# Reading mutations in a minibinder for an FPG-type domain

The target, from an FPG-type domain-containing protein of Actinomycetes: MLAGVGNVYRAEVLFRHGISPQRPGKQLSHQEWQAIWFDLVDLMKVGVRRGVMVVVRPEHDHGAPSYAADRPRTYVYRRAGDPCRLCGTTVLASVLEGRNLFWCPTCQPG

The starting binder, a minibinder of 66 residues: NILEQVVDAVASIVEWMGKENGKEALRQYIKELKKDLKKEDDKKVRKAYKELIKRVKKMLRKLESQ

The binder's first helix lies along target Y9, R10, W37 and M44. Its second helix covers target W33, W37, V41 and K45, and its third reaches target V48 and R49. All structures and effects on binding described here come from computed models of the complex, not from measurements. Each variant is made from, and compared with, the working design, meaning the best one so far.

## 1. V6→I

What does one extra carbon in the first helix do?

V6→I is predicted to be neutral, and the working design stays as it is. Binder V6 rests against target M44, and isoleucine keeps that contact while also reaching target Y9. There appears to be room for the larger side chain, but no reward for it.

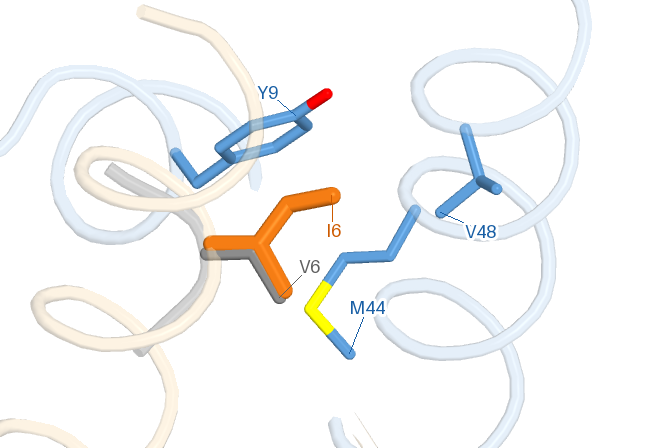
V6→I beside target Y9, M44 and V48, with the old side chain in gray, the new one in orange and target residues in blue. Here and below, any dashes link polar atoms that lie close in one sampled model; a bond that most other predictions lack is treated as absent in the text.

## 2. D8→G + V10→T

What follows when the first helix loses an acid and gains a hydroxyl?

Predicted affinity is higher, and D8→G + V10→T becomes the working design. Binder D8 only grazed target N7, and G8 lies lightly by target V5 and G6. Binder T10 touches target W37 and M44 less than valine did.

The gains come nearby: binder Q5 trades its hydrogen bond with target N7 for one to the backbone of target G6, which binder A9 now also touches. Glycine may let the helix settle against this loop, though neither mutation is tested alone.

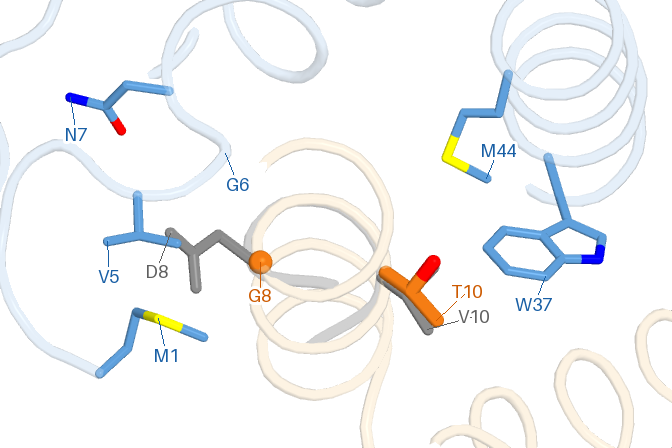
D8→G + V10→T with target V5, G6, N7, W37 and M44.

## 3. Q5→R + N21→H

How does the binder fare when two amides give way to larger polar side chains?

Q5→R + N21→H scores far below the working design in the prediction. Binder Q5 bonded to the backbone of target G6 and lay against target Y9 and M53, whereas arginine merely brushes Y9. Binder H21 preserves asparagine's hydrogen bond to target W33, so position 5 is the likelier source of the loss.

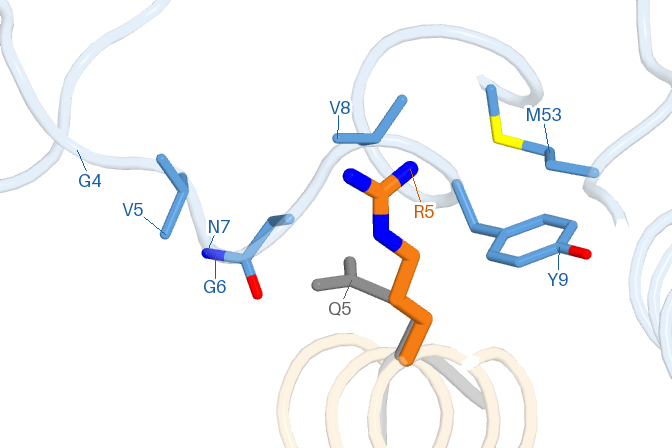
Q5→R among target residues G4 to Y9 and M53.

## 4. V6→P

What happens with proline early in the first helix?

The modelled interaction gets much weaker with V6→P. Proline touches target M44 as valine did, but binder I2 loses target Y9, G47 and V52. Proline lacks the backbone NH that a helix uses for hydrogen bonding, so it probably distorts the turn that positions I2.

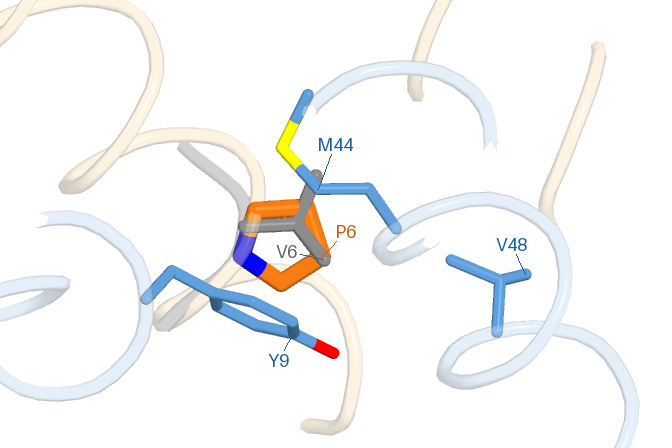
V6→P near target Y9, M44 and V48.

## 5. M17→F + A25→L

What does added hydrophobic bulk in the first two helices bring?

M17→F + A25→L comes out behind in the prediction. Binder M17 touched target W33 and W37, while phenylalanine touches target L28 and W33. Binder L25 still meets both tryptophans but lacks the backbone hydrogen bond that A25 made with W37. Crowding around W33 is plausible, from either mutation or both.

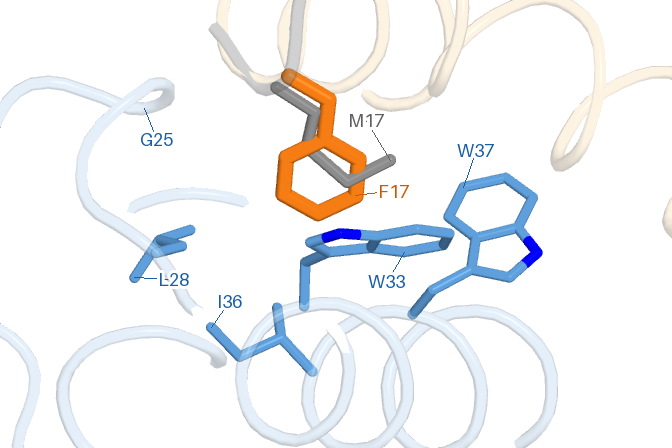
M17→F with target L28, W33, I36 and W37.

## 6. I13→V

Does shortening an isoleucine by one carbon matter?

I13→V leaves predicted affinity about the same and is not kept. Valine reaches the same target residues, R10, W37 and L40, so either branched side chain seems able to cover this patch. Binder S12 loses a backbone hydrogen bond to target R10 at no evident cost.

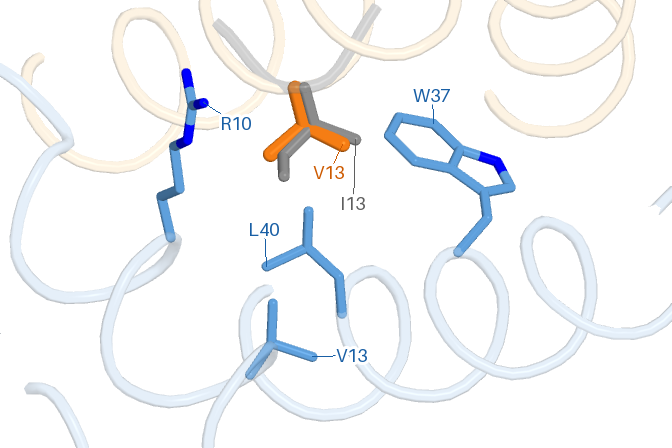
I13→V facing target R10, V13, W37 and L40.

## 7. M17→L

How does leucine compare with methionine at the end of the first helix?

M17→L is predicted to be beneficial and joins the working design. Leucine keeps methionine's contact with target W33 but gives up target W37. Meanwhile, binder Q28 gains a hydrogen bond to target Q34 and a contact with target F38. The shorter, less flexible leucine may help the second helix seat itself, which would make the benefit indirect.

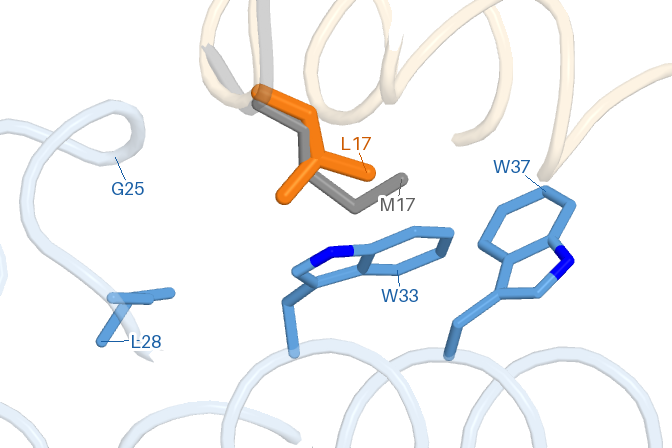
M17→L with target G25, L28, W33 and W37.

## 8. E4→Y + N21→W

What comes of two new aromatic rings?

Predicted affinity is far lower for E4→Y + N21→W. Binder position 4 hardly meets target V5 either way. Binder N21 lay against target W33 and hydrogen-bonded to it, but tryptophan meets target H30 instead, and binder Q5 loses its bond to target G6. The large ring may not fit beside W33, though the pair cannot be separated.

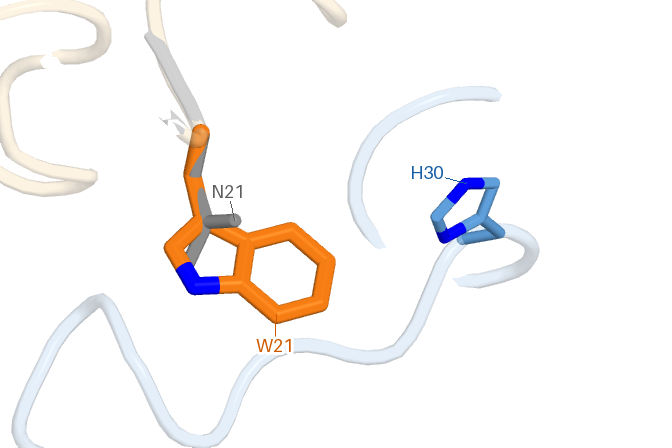
N21→W near target H30, with the old binder laid onto the new pose.

## 9. E24→I + Y49→F

What if two side chains lose their polar groups?

E24→I + Y49→F draws level with the working design in the prediction and is not adopted. Binder I24 keeps glutamate's contact with target W33 but cannot hydrogen-bond to target H30. Binder F49 holds target V48, as tyrosine did, and adds target R49. Binder N21 loses its bond to target W33, while binder E32 and D36 gain salt bridges to target K45 and R49, so losses and gains may cancel.

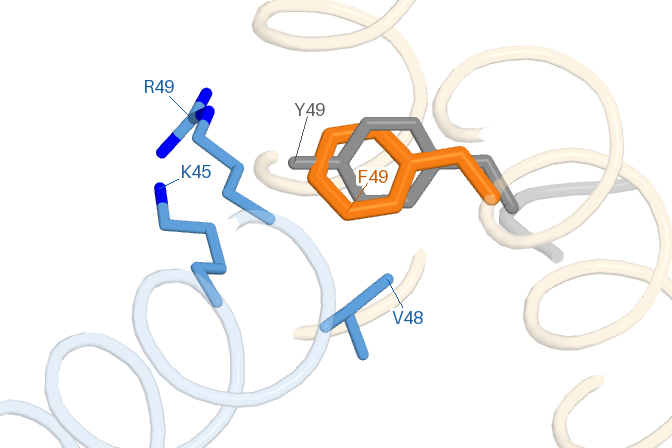
Y49→F beside target K45, V48 and R49.

## 10. G8→R + W16→V

How does the first helix respond when one residue grows and another shrinks?

G8→R + W16→V falls far behind in the prediction, and the binder shifts on the target. Binder W16 filled a pocket lined by target R10, L14, I19, P24, G25, L28 and I36, and hydrogen-bonded to the backbone of target R23. Valine only skims target K26, Q27 and L28. Emptying the pocket is the likeliest cause, although binder R8, which makes little contact with target V5 and N7, may contribute.

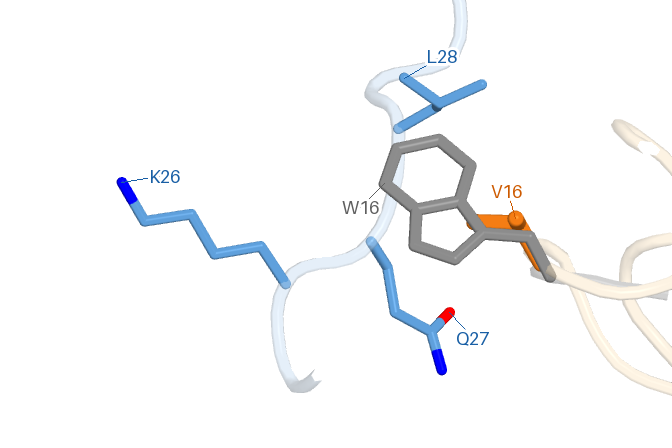
W16→V near target K26, Q27 and L28, with the old binder laid onto the new pose.

## 11. Y29→M

What changes when a flexible chain replaces a ring in the second helix?

Y29→M makes the modelled interaction much weaker. Methionine touches the same target residues as tyrosine, W37, V41 and M44, so the local contacts do not explain the drop. Farther away, binder Q5 loses target G6 and M53, and binder W16 loses target P24. The rigid ring may help hold the whole binder in position.

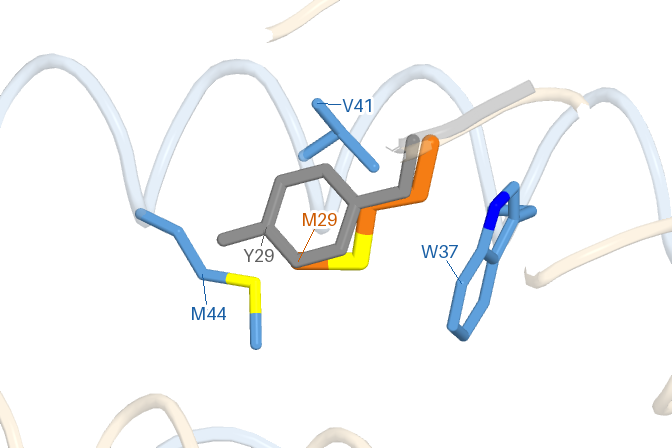
Y29→M against target W37, V41 and M44.

## 12. E4→D + E32→K

What is the effect of shortening one glutamate and reversing the charge of another?

E4→D + E32→K is predicted to be strongly deleterious. Binder position 4 remains at the fringe of target V5. Binder E32 scarcely touched target V41, while lysine lies against target F38, and binder I2 loses target Y9 and G51. E32 pairs with target K45 in some other variants, so repulsion between the lysines is a possible, unisolated cause.

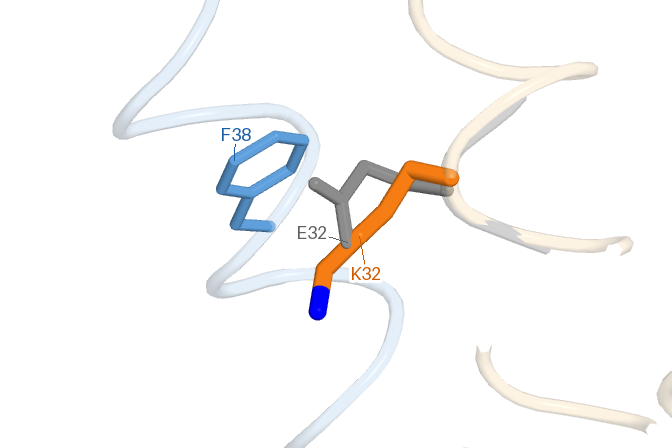
E32→K next to target F38, with the old binder laid onto the new pose.

## 13. E40→W + Y49→W

How do tryptophans in the binder's loop and third helix fare?

E40→W + Y49→W scores far below the working design in the prediction. Binder W40 meets target K45 and R49, where glutamate had only slight contact with R49. Binder W49 adds target M44 and K45 to tyrosine's V48. However, binder Q5, W16 and Q28 each lose a contact, suggesting that bulk at this edge disturbs the fit elsewhere. Removing an acid near basic target residues may also hurt.

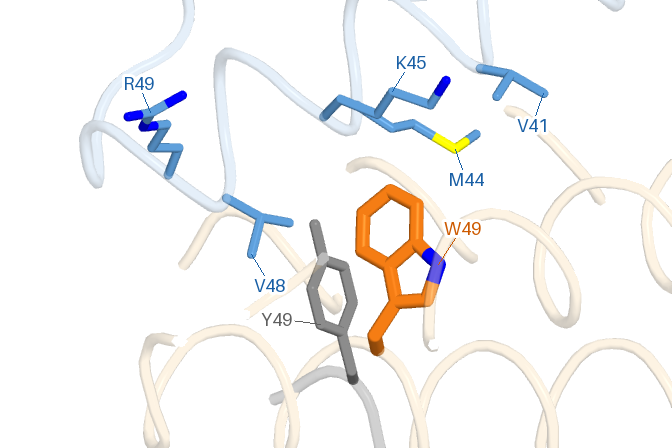
Y49→W with target V41, M44, K45, V48 and R49.

## 14. G8→L + T10→L

What do two leucines in the middle of the first helix do?

With G8→L + T10→L, predicted affinity is much lower. Binder L10 engages target W37 and M44 more fully than threonine, while binder L8 just grazes target N7. Binder Q5 and A9 both lose target G6. Either leucine could be propping the helix away from that loop.

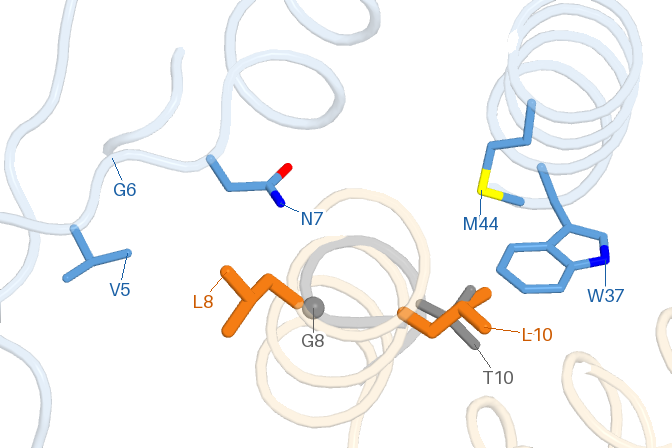
G8→L + T10→L with target V5, G6, N7, W37 and M44.

## 15. E4→F

What does an aromatic ring at position 4 do on its own?

E4→F makes no clear difference to the modelled interaction and is not carried forward. Phenylalanine, like glutamate, hardly reaches target V5, and other contacts hold. This tolerance suggests that N21→W and E32→K, rather than the position 4 mutations paired with them, drove the losses in variants 8 and 12.

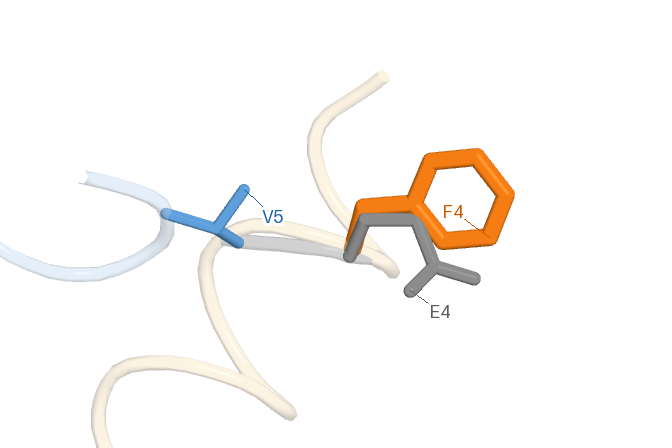
E4→F near target V5.

## 16. G8→F + E15→H

How does the first helix take a phenylalanine and a histidine?

G8→F + E15→H comes out behind in the prediction. Binder F8 makes more contact than glycine, meeting target G4, G6 and N7, yet binder Q5 loses its bond to G6. Binder E15 brushed target R99, and histidine finds no consistent partner. All three variants that enlarge G8 lose the Q5 bond, which points to limited room, although each carries a second mutation.

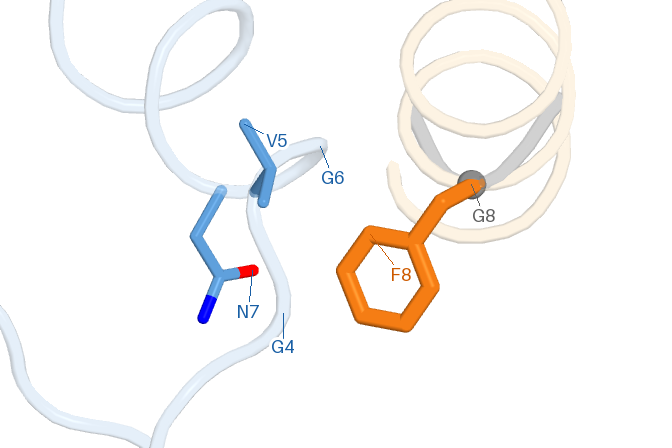
G8→F along target G4, V5, G6 and N7.

## 17. I2→L + S12→D

What results from swapping isoleucine for its isomer and adding an acid?

The modelled interaction gets far weaker with I2→L + S12→D. Binder L2 retains target Y9, G47, G51 and V52 but loses M53. Binder S12 hydrogen-bonded to target R10 and R99, whereas aspartate forms a salt bridge with R99 and lets go of R10. Binder Q5 also loses target G6 and M53. The new charge pair apparently cannot offset the poorer fit, whichever mutation causes it.

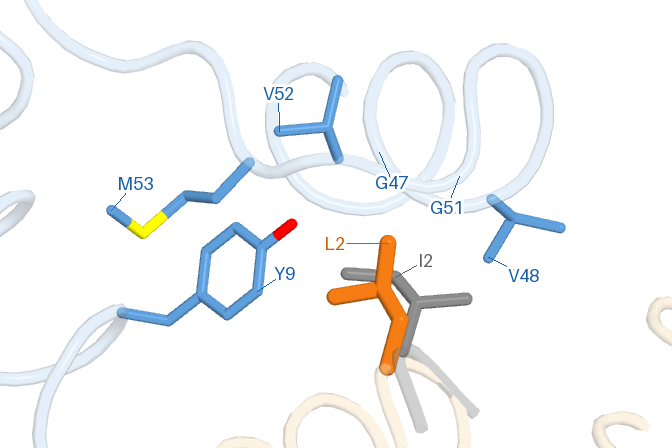
I2→L among target Y9, G47, V48, G51, V52 and M53.

## 18. A25→V

What do two more methyl groups in the second helix do?

A25→V is predicted to be deleterious. Valine still touches target W33 and W37, but alanine's backbone hydrogen bond to W37 is gone, as are the bonds from binder N21 to target W33 and from binder Q28 to target Q34. Together with A25→L in variant 5, this suggests that a small residue lets the helix lie close to the tryptophans.

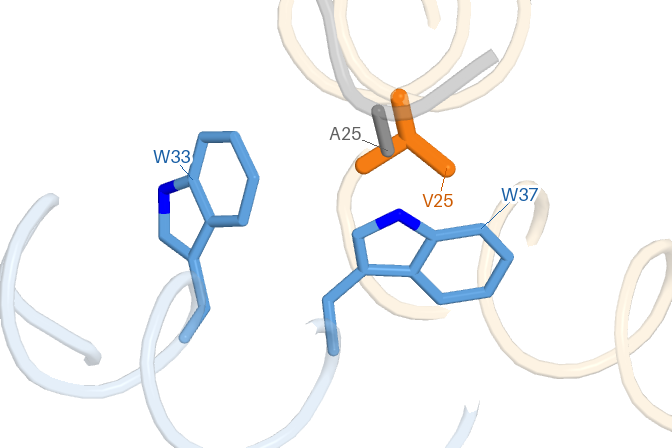
A25→V against target W33 and W37.

## 19. Q28→I

How does a hydrophobic residue compare with glutamine in the second helix?

Q28→I is predicted to be neutral, so the working design stands. Isoleucine gives up glutamine's hydrogen bond to target Q34, keeps target F38 and adds target W37. Binder E24 takes over bonding to Q34, which may even out the exchange.

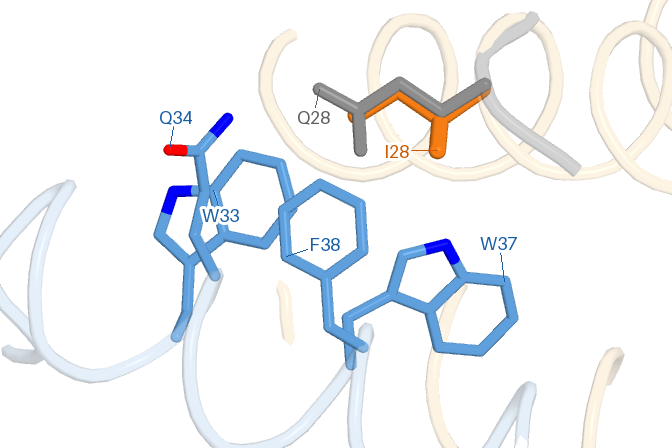
Q28→I with target W33, Q34, W37 and F38.

## The resulting design

The best design overall is variant 7, carrying D8→G + V10→T + M17→L. Its predicted affinity is far higher than that of the start, and its interface is modelled with confidence.

Its sequence: NILEQVVGATASIVEWLGKENGKEALRQYIKELKKDLKKEDDKKVRKAYKELIKRVKKMLRKLESQ

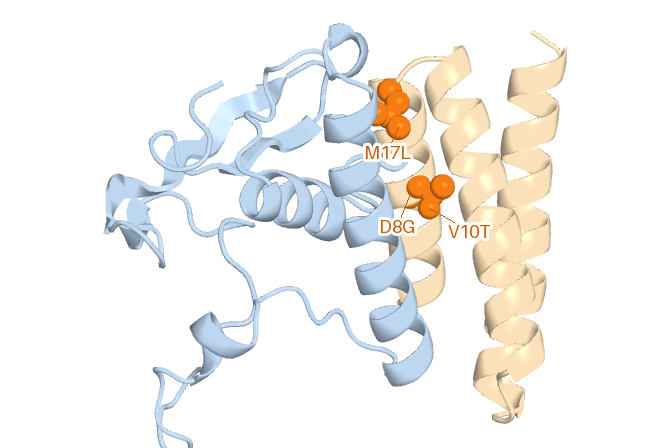
The final complex, with the target in pale blue, the binder in pale orange and the side chains that differ from the start as orange spheres.

## What this target wants from a binder

The predictions favor a large aromatic at binder position 16, filling the pocket around target L14, I19 and L28, and tyrosine over methionine at 29, against target W37, V41 and M44. They favor alanine at 25 and leucine at 17, where the binder meets target W33. Paired mutations give weaker support for binder I2 by target Y9 and M53, Q5 bonded to target G6, glycine at 8 with threonine at 10, S12 by target R10 and R99, and a compact polar residue at 21.

Binder positions 6 and 13 accept valine or isoleucine, 28 accepts glutamine or isoleucine, and 4 tolerates an aromatic ring. The models argue against proline at 6, bulk at 8 or 25, tryptophan at 21 or at both 40 and 49, and probably a positive charge at 32, near target K45. Throughout, they favor keeping both helices closely seated over adding contacts with larger side chains.